# An antibody interface on the sheet of UPF0235 protein FP831_09825

The antibody Fv studied here covers a patch of β-strands and adjoining loops on FP831_09825, a UPF0235 protein from Chloroflexota. The strands offer a mixture of lysines and hydrophobic side chains, while the loops are largely polar. All structures and binding outcomes described below are computed, and none has been measured.

Target sequence: MRSDLDKAIIKIKLIPRSPRNEIVGAMADGTIKIKITAPPVDGQANQSVIKYLAETLKISYNNLEIISGKTSHNKLISISGIKQEAVNAFLQKHFSS

Starting design: VH: EVQLQQSGAELVRPGALVKLSCKASGFTFTDYNIHWVKQRPEQGLELIGWIDPSDGETIYDPKFQDKASITADTSSNTAYLQLSSLTSEDTAVYYCARDNRGSYAYWGQGTTLTVSS VL: DIKMTQSPSSMSASLGESVTITCKASRDIYNILSWYQQKPWKSPKTLIYYADSLFDGVPSRFSGSGSGQDYSLTISSLESDDTATYYCLQGLSDTATFGSGTKLELK

Antibody residues carry the prefix H: or L: for the heavy or light chain and are numbered sequentially along each chain. Residues without a prefix belong to the target. Each mutant is built on, and compared with, the working design, meaning the most favorable one up to that point.

## The CDR3 loops over the strands

H:R101I + H:A105D comes out ahead in the prediction. In CDR-H3, H:Arg101 hydrogen-bonds to the backbone of Ile9 and rests against Asp29. Isoleucine gives up that bond, keeps the Asp29 contact and also lies against Lys11. It may suit the site because it can cover the hydrocarbon part of the lysine without bringing another positive charge near it. Position 105 makes no lasting target contact as either residue, but neither mutation is tested alone, so the credit cannot be divided. Both enter the working design.

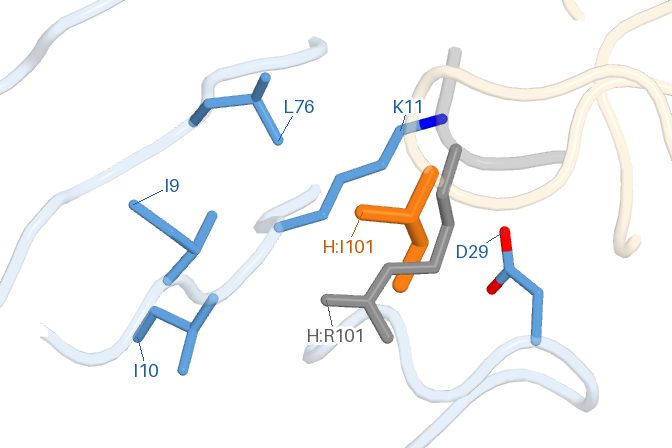
H:R101I beside Ile9, Lys11 and Asp29, with the old side chain in gray, the new one in orange and target residues in blue. These views use one predicted model apiece and draw its polar contacts as dashes; only those that persist from model to model count as bonds in the text.

L:G91S falls far behind in the prediction. L:Gly91, in CDR-L3, only grazes Leu76, and with serine there the antibody cannot be placed reliably on the target. So slight a contact does not explain the result, although the loop may need the compactness or backbone freedom of glycine.

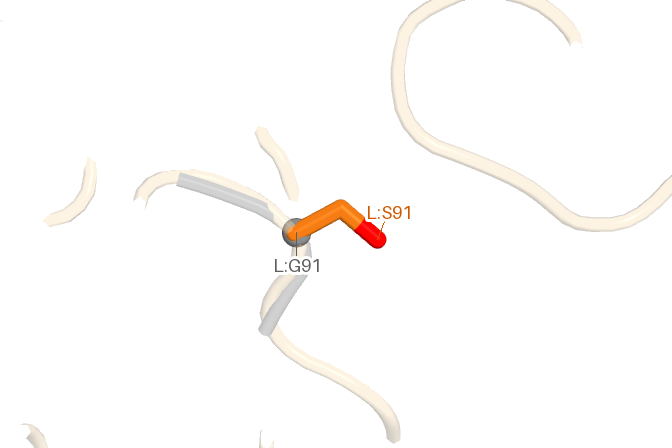
L:G91S, with no target residue near enough to be drawn.

## CDR-H1 and the edges of the site

The prediction puts H:D31M far behind. H:Asp31, in CDR-H1, lies against Met27 and Ala28 and hydrogen-bonds to the Ala28 backbone. Methionine retains only the Met27 contact, and H:Asn33 and H:Trp50 both lose touch with Asn74. The aspartate's bond may therefore help to seat the wider heavy-chain surface.

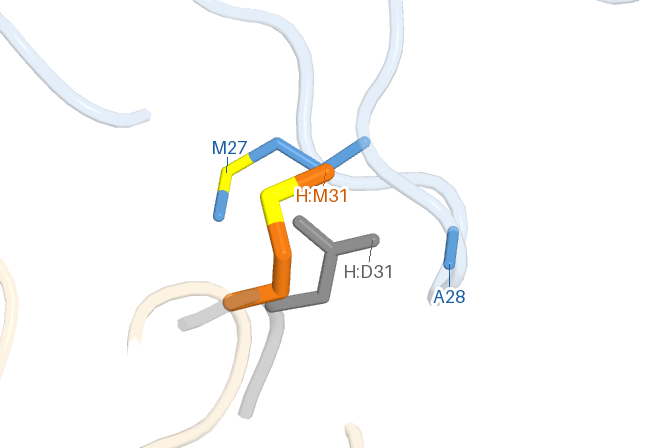
H:D31M next to Met27 and Ala28.

At the neighboring position, H:Y32R comes out behind in the prediction. The tyrosine ring covers Ala28 and Asp29. Arginine forms a salt bridge with Asp29, and the H:Thr30 backbone gains a hydrogen bond to Lys13. However, Ala28 loses its contacts with both positions 31 and 32, and the salt bridge between H:Asp55 and Lys13 disappears. The new charge pair apparently fails to repay the interactions it displaces.

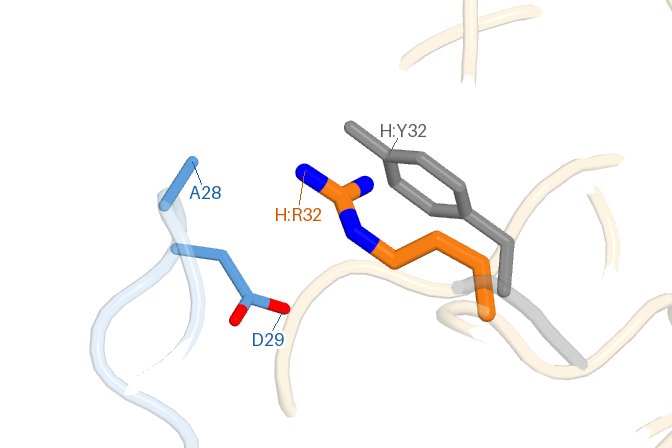
H:Y32R next to Ala28 and Asp29.

H:E57S + L:Y30L trails far behind in the prediction. H:Glu57, in CDR-H2, hydrogen-bonds to Ser72, Asn74 and the His73 backbone, while L:Tyr30, in CDR-L1, leans on Ile67. Both replacements have a shorter reach, and no dependable binding arrangement emerges. This mutant alone cannot show which mutation is responsible.

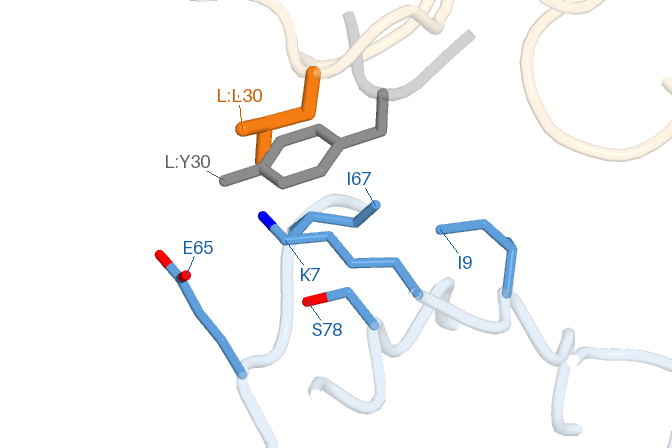
L:Y30L among Lys7, Ile9, Glu65, Ile67 and Ser78.

L:Y50F + L:S93R also ends up far behind in the prediction. L:Tyr50, in CDR-L2, brushes Ile9, whereas phenylalanine, lacking the hydroxyl, makes no lasting contact. In CDR-L3, arginine trades the faint contact of L:Ser93 with Ser68 for a hydrogen bond to the Ile67 backbone, and H:Ile101 parts from Asp29. These modest changes hardly account for the size of the setback, though added positive charge may be unwelcome near a lysine-rich surface.

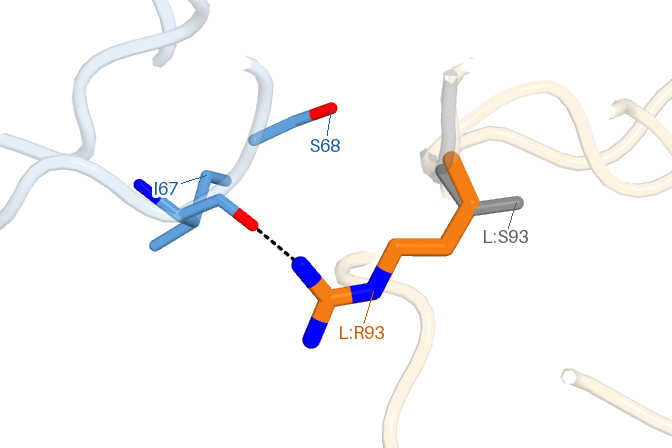
L:S93R beside Ile67 and Ser68.

With H:D31Y + L:S93D, the prediction again leaves the mutant far behind. A bulky ring replaces the aspartate that bonds to Ala28, a carboxylate replaces the serine near Ser68, and the modelled complex becomes unreliable. Loss of the Ala28 bond is a plausible cause, but a contribution from the light chain cannot be excluded.

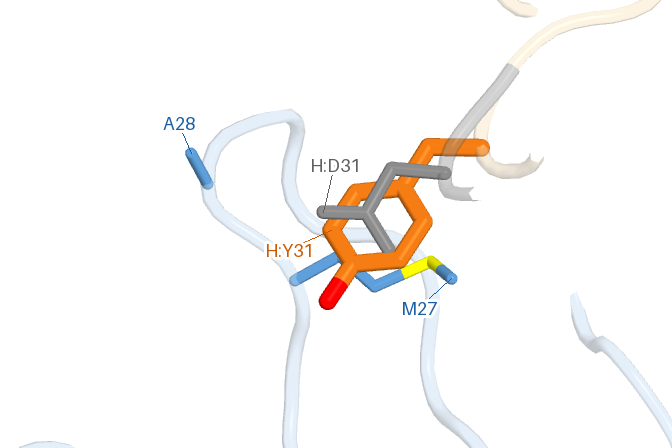
H:D31Y beside Met27 and Ala28.

## The center of the sheet and its flanks

H:G102N comes out ahead in the prediction. H:Gly102, in CDR-H3, has no persistent contact with the target. Asparagine reaches the sheet, hydrogen-bonding to Lys11 and settling against Leu76. Elsewhere, H:Ile101 gains contact with Gly30, and L:Asp94 bonds to the Gly69 backbone. A small, neutral amide seems well suited to this spot, since it can accept a bond from the lysine without burying a charge against the leucine. The mutation joins H:R101I + H:A105D in the working design.

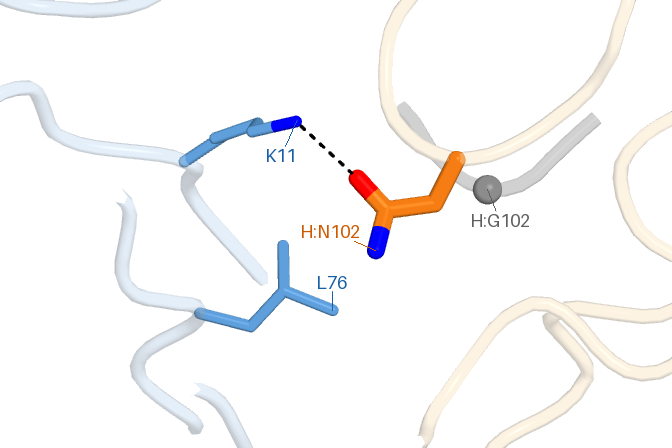
H:G102N with Lys11 and Leu76.

H:D31G lands behind in the prediction. The aspartate's side-chain contacts with Met27 and Ala28 give way to main-chain hydrogen bonds between the glycine and Ala28 and Asp29. Meanwhile, H:Ser54 loses its bond to Lys13, H:Asp55 its bond to His73, and L:Tyr30 its contact with Ile9. Keeping a link to the Ala28 backbone may explain why glycine costs less than methionine did.

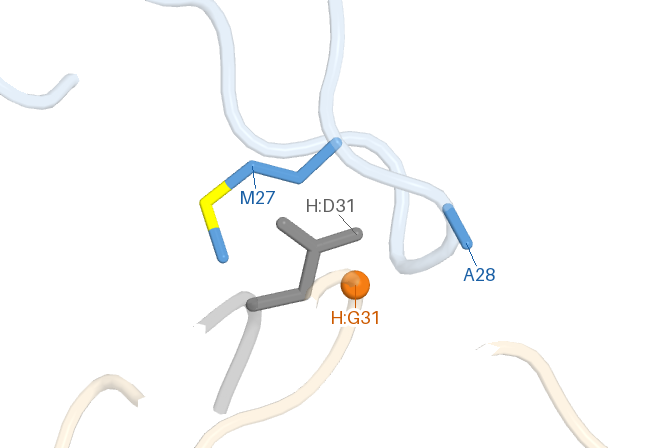
H:D31G alongside Met27 and Ala28.

The prediction also places L:Y30A behind. In the working design, L:Tyr30 now spreads across Lys7, Ile9 and Ile67. Alanine only skims the isoleucines, although L:Ile32 gains closer contact with Leu76. The loss probably reflects a hydrophobic patch that a ring can cover and a methyl group cannot.

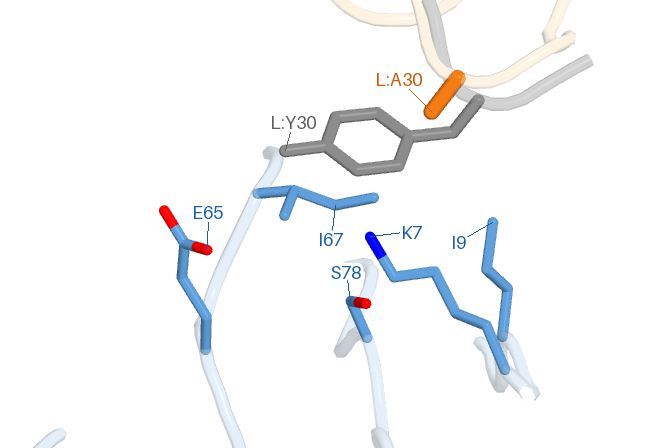
L:Y30A facing Lys7, Ile9 and Ile67, with Glu65 and Ser78 nearby.

H:D52E comes out far behind in the prediction. Like H:Asp52 in CDR-H2, the glutamate forms a salt bridge with Lys13 and a hydrogen bond to Asn74. Its neighbors fare less well: H:Asn33 and H:Trp50 lose Asn74, and H:Asp55 loses its bond to His73, while L:Tyr30 picks up a bond to Glu65. The extra methylene probably pushes this close-fitting polar cluster out of register, even though the charge is conserved.

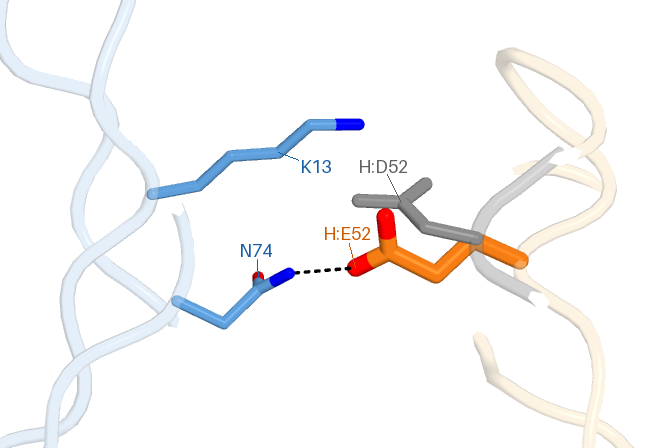
H:D52E with Lys13 and Asn74.

L:I32P, in CDR-L1, drops far behind in the prediction. The isoleucine lightly touches Ile9 and Leu76, whereas proline sits more firmly against Leu76 alone. The contacts do not explain the loss. Proline removes a backbone hydrogen-bond donor and restricts the main chain, which may strain the loop that carries L:Tyr30.

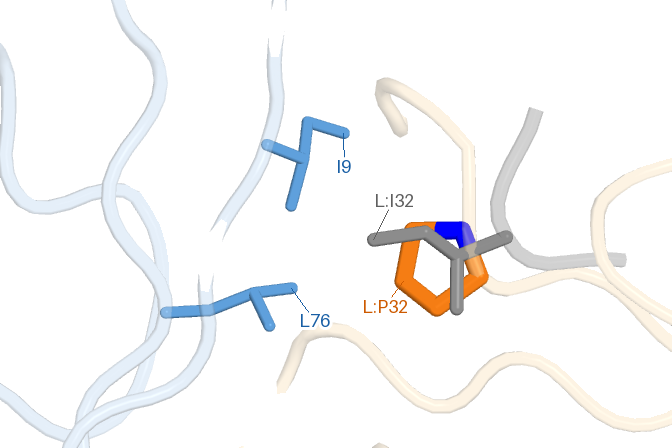
L:I32P near Ile9 and Leu76.

## The loops around Ala28 and Ser72

For H:D52E + H:E57I, the predicted outcome is far behind the working design. The carboxylate serving Lys13 and Asn74 is lengthened, and the one serving Ser72, His73 and Asn74 becomes a hydrocarbon. No trustworthy arrangement of the complex is found. Since H:D52E is already costly alone, the isoleucine's share remains unknown.

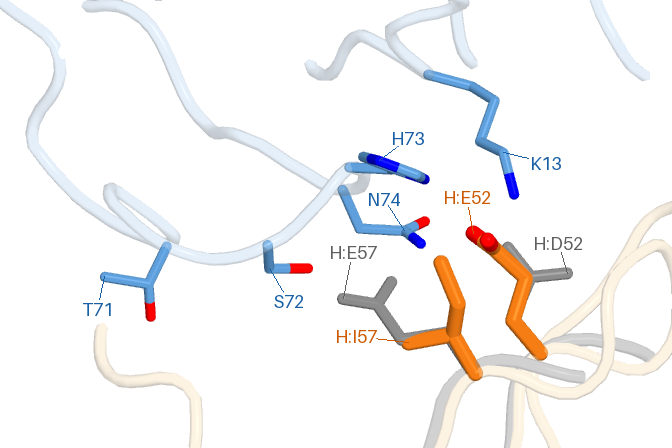
H:D52E + H:E57I laid onto the working design's pose, near Lys13, Ser72, His73 and Asn74.

H:D31W puts the mutant far behind in the prediction. The contacts of H:Asp31 with Met27 and Ala28 are not replaced by any that can be modelled reliably. Together with methionine and tyrosine, tryptophan suggests that hydrophobic bulk cannot substitute for the bond to the Ala28 backbone, despite the nonpolar side chains nearby.

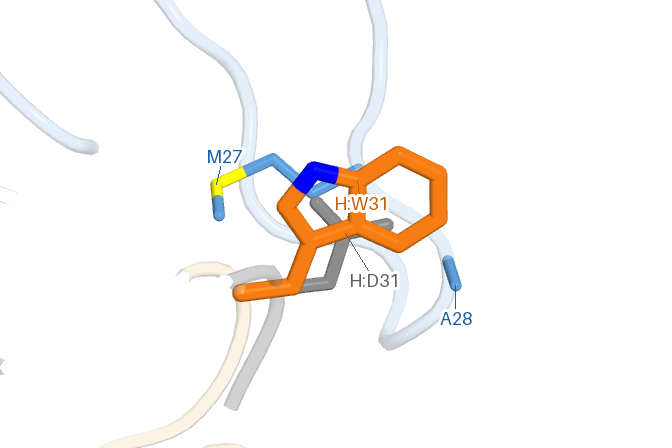
H:D31W by Met27 and Ala28.

In CDR-L3, L:D94R comes out far behind in the prediction. The aspartate's hydrogen bond to the Gly69 backbone is exchanged for one from arginine to Thr71, and L:Tyr30 slips off Ile9. A short acceptor appears to hold this loop better than a long, flexible donor, and the charge reversal may also be unfavorable near the target's lysines.

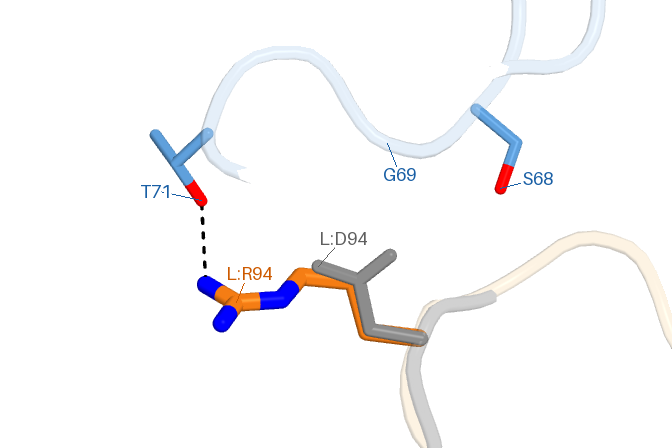
L:D94R near Ser68, Gly69 and Thr71.

The prediction leaves H:E57L far behind. Leucine offers some of glutamate's bulk, but its side chain cannot hydrogen-bond to Ser72, His73 or Asn74, and the antibody's placement becomes uncertain. This polar stretch seems to need bonding partners more than hydrophobic cover.

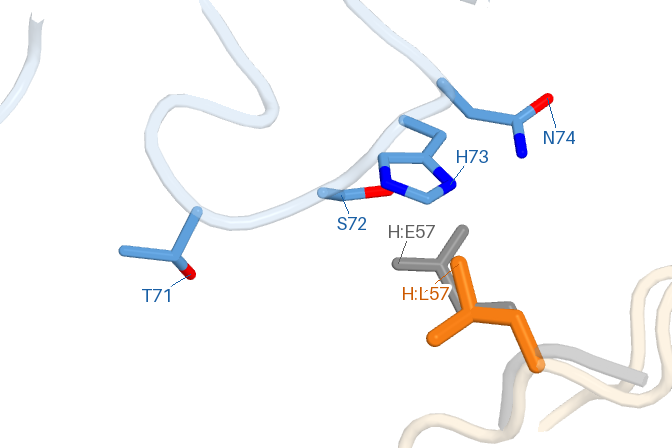
H:E57L laid onto the working design's pose, beside Thr71, Ser72, His73 and Asn74.

H:E57S, this time alone, is likewise far behind in the prediction. Serine keeps none of the glutamate's contacts with Ser72, His73 and Asn74, and L:Asp94 loses its bond to Gly69. A hydroxyl on so short a side chain presumably cannot span the gap. Taken with leucine, this suggests that position 57 needs both reach and hydrogen-bonding ability.

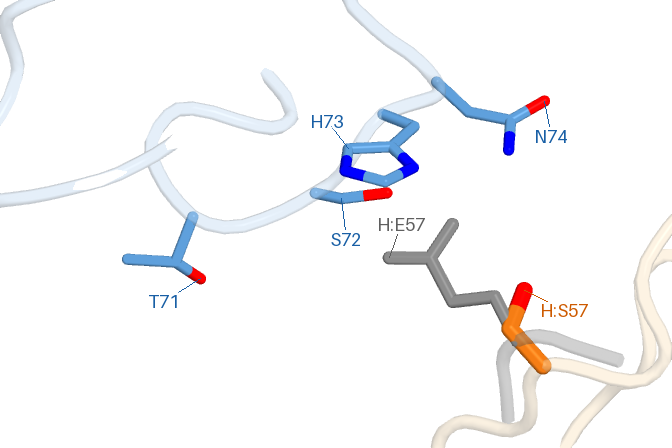
H:E57S facing Thr71, Ser72, His73 and Asn74.

H:D31S + L:S93R comes out far behind in the prediction. Serine loses the aspartate's bond to Ala28 and makes only glancing contact with Met27, Ala28 and Asp29. The arginine merely skims Ile67 and Ser68, adding little to what L:Ser93 offered. The outcome fits the other substitutions at H:Asp31, but the two effects cannot be separated.

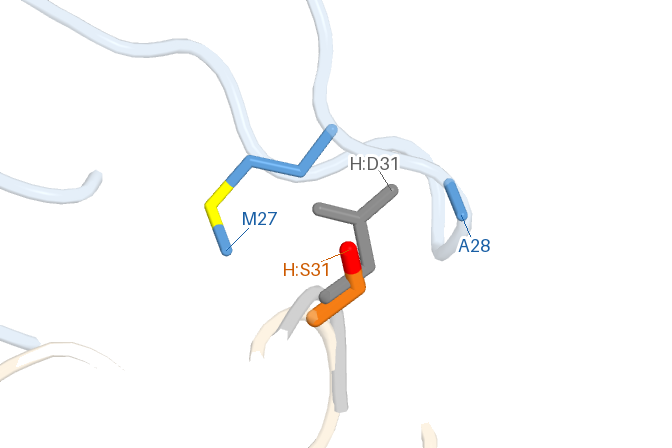
H:D31S near Met27 and Ala28.

## The resulting interface

The best design overall carries H:R101I + H:G102N + H:A105D. It comes out far ahead of the starting design in the prediction, and its interface is modelled with confidence.

Final design: VH: EVQLQQSGAELVRPGALVKLSCKASGFTFTDYNIHWVKQRPEQGLELIGWIDPSDGETIYDPKFQDKASITADTSSNTAYLQLSSLTSEDTAVYYCARDNINSYDYWGQGTTLTVSS VL: DIKMTQSPSSMSASLGESVTITCKASRDIYNILSWYQQKPWKSPKTLIYYADSLFDGVPSRFSGSGSGQDYSLTISSLESDDTATYYCLQGLSDTATFGSGTKLELK

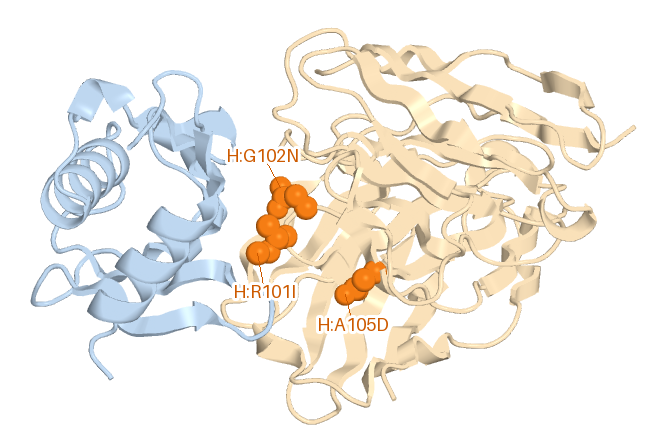
The whole final complex, with the target in pale blue, the binder in pale orange and the side chains that differ from the start as orange spheres.

The predictions favor a binder that meets the target's lysines and polar loops with accurately placed acids. H:Asp52 and H:Asp55 pair with Lys13, supported by H:Ser54, while H:Asn33 and H:Trp50 attend to Asn74. Length seems to matter as much as charge, with the short aspartate preferred at heavy-chain position 52 and the long glutamate at 57, where it reaches Ser72, His73 and Asn74. At the margins, H:Asp31 and L:Asp94 bond to the target's backbone at Ala28 and Gly69.

Over the sheet, the favored arrangement surrounds Lys11 with the charge of H:Asp99, the amide of H:Asn102 and the hydrocarbon of H:Ile101, although the isoleucine's benefit is known only in combination with H:A105D. Aromatic rings suit the flanks, with H:Tyr32 over Ala28 and Asp29, and L:Tyr30 over Lys7, Ile9 and Ile67, the last shared with L:Leu92.

The predictions disfavor replacing or lengthening the acids tested at the interface, introducing arginine at H:Tyr32 or L:Asp94, and trimming L:Tyr30. They also disfavor serine at L:Gly91 and proline at L:Ile32, positions that make little contact but may preserve the shape of the light-chain loops.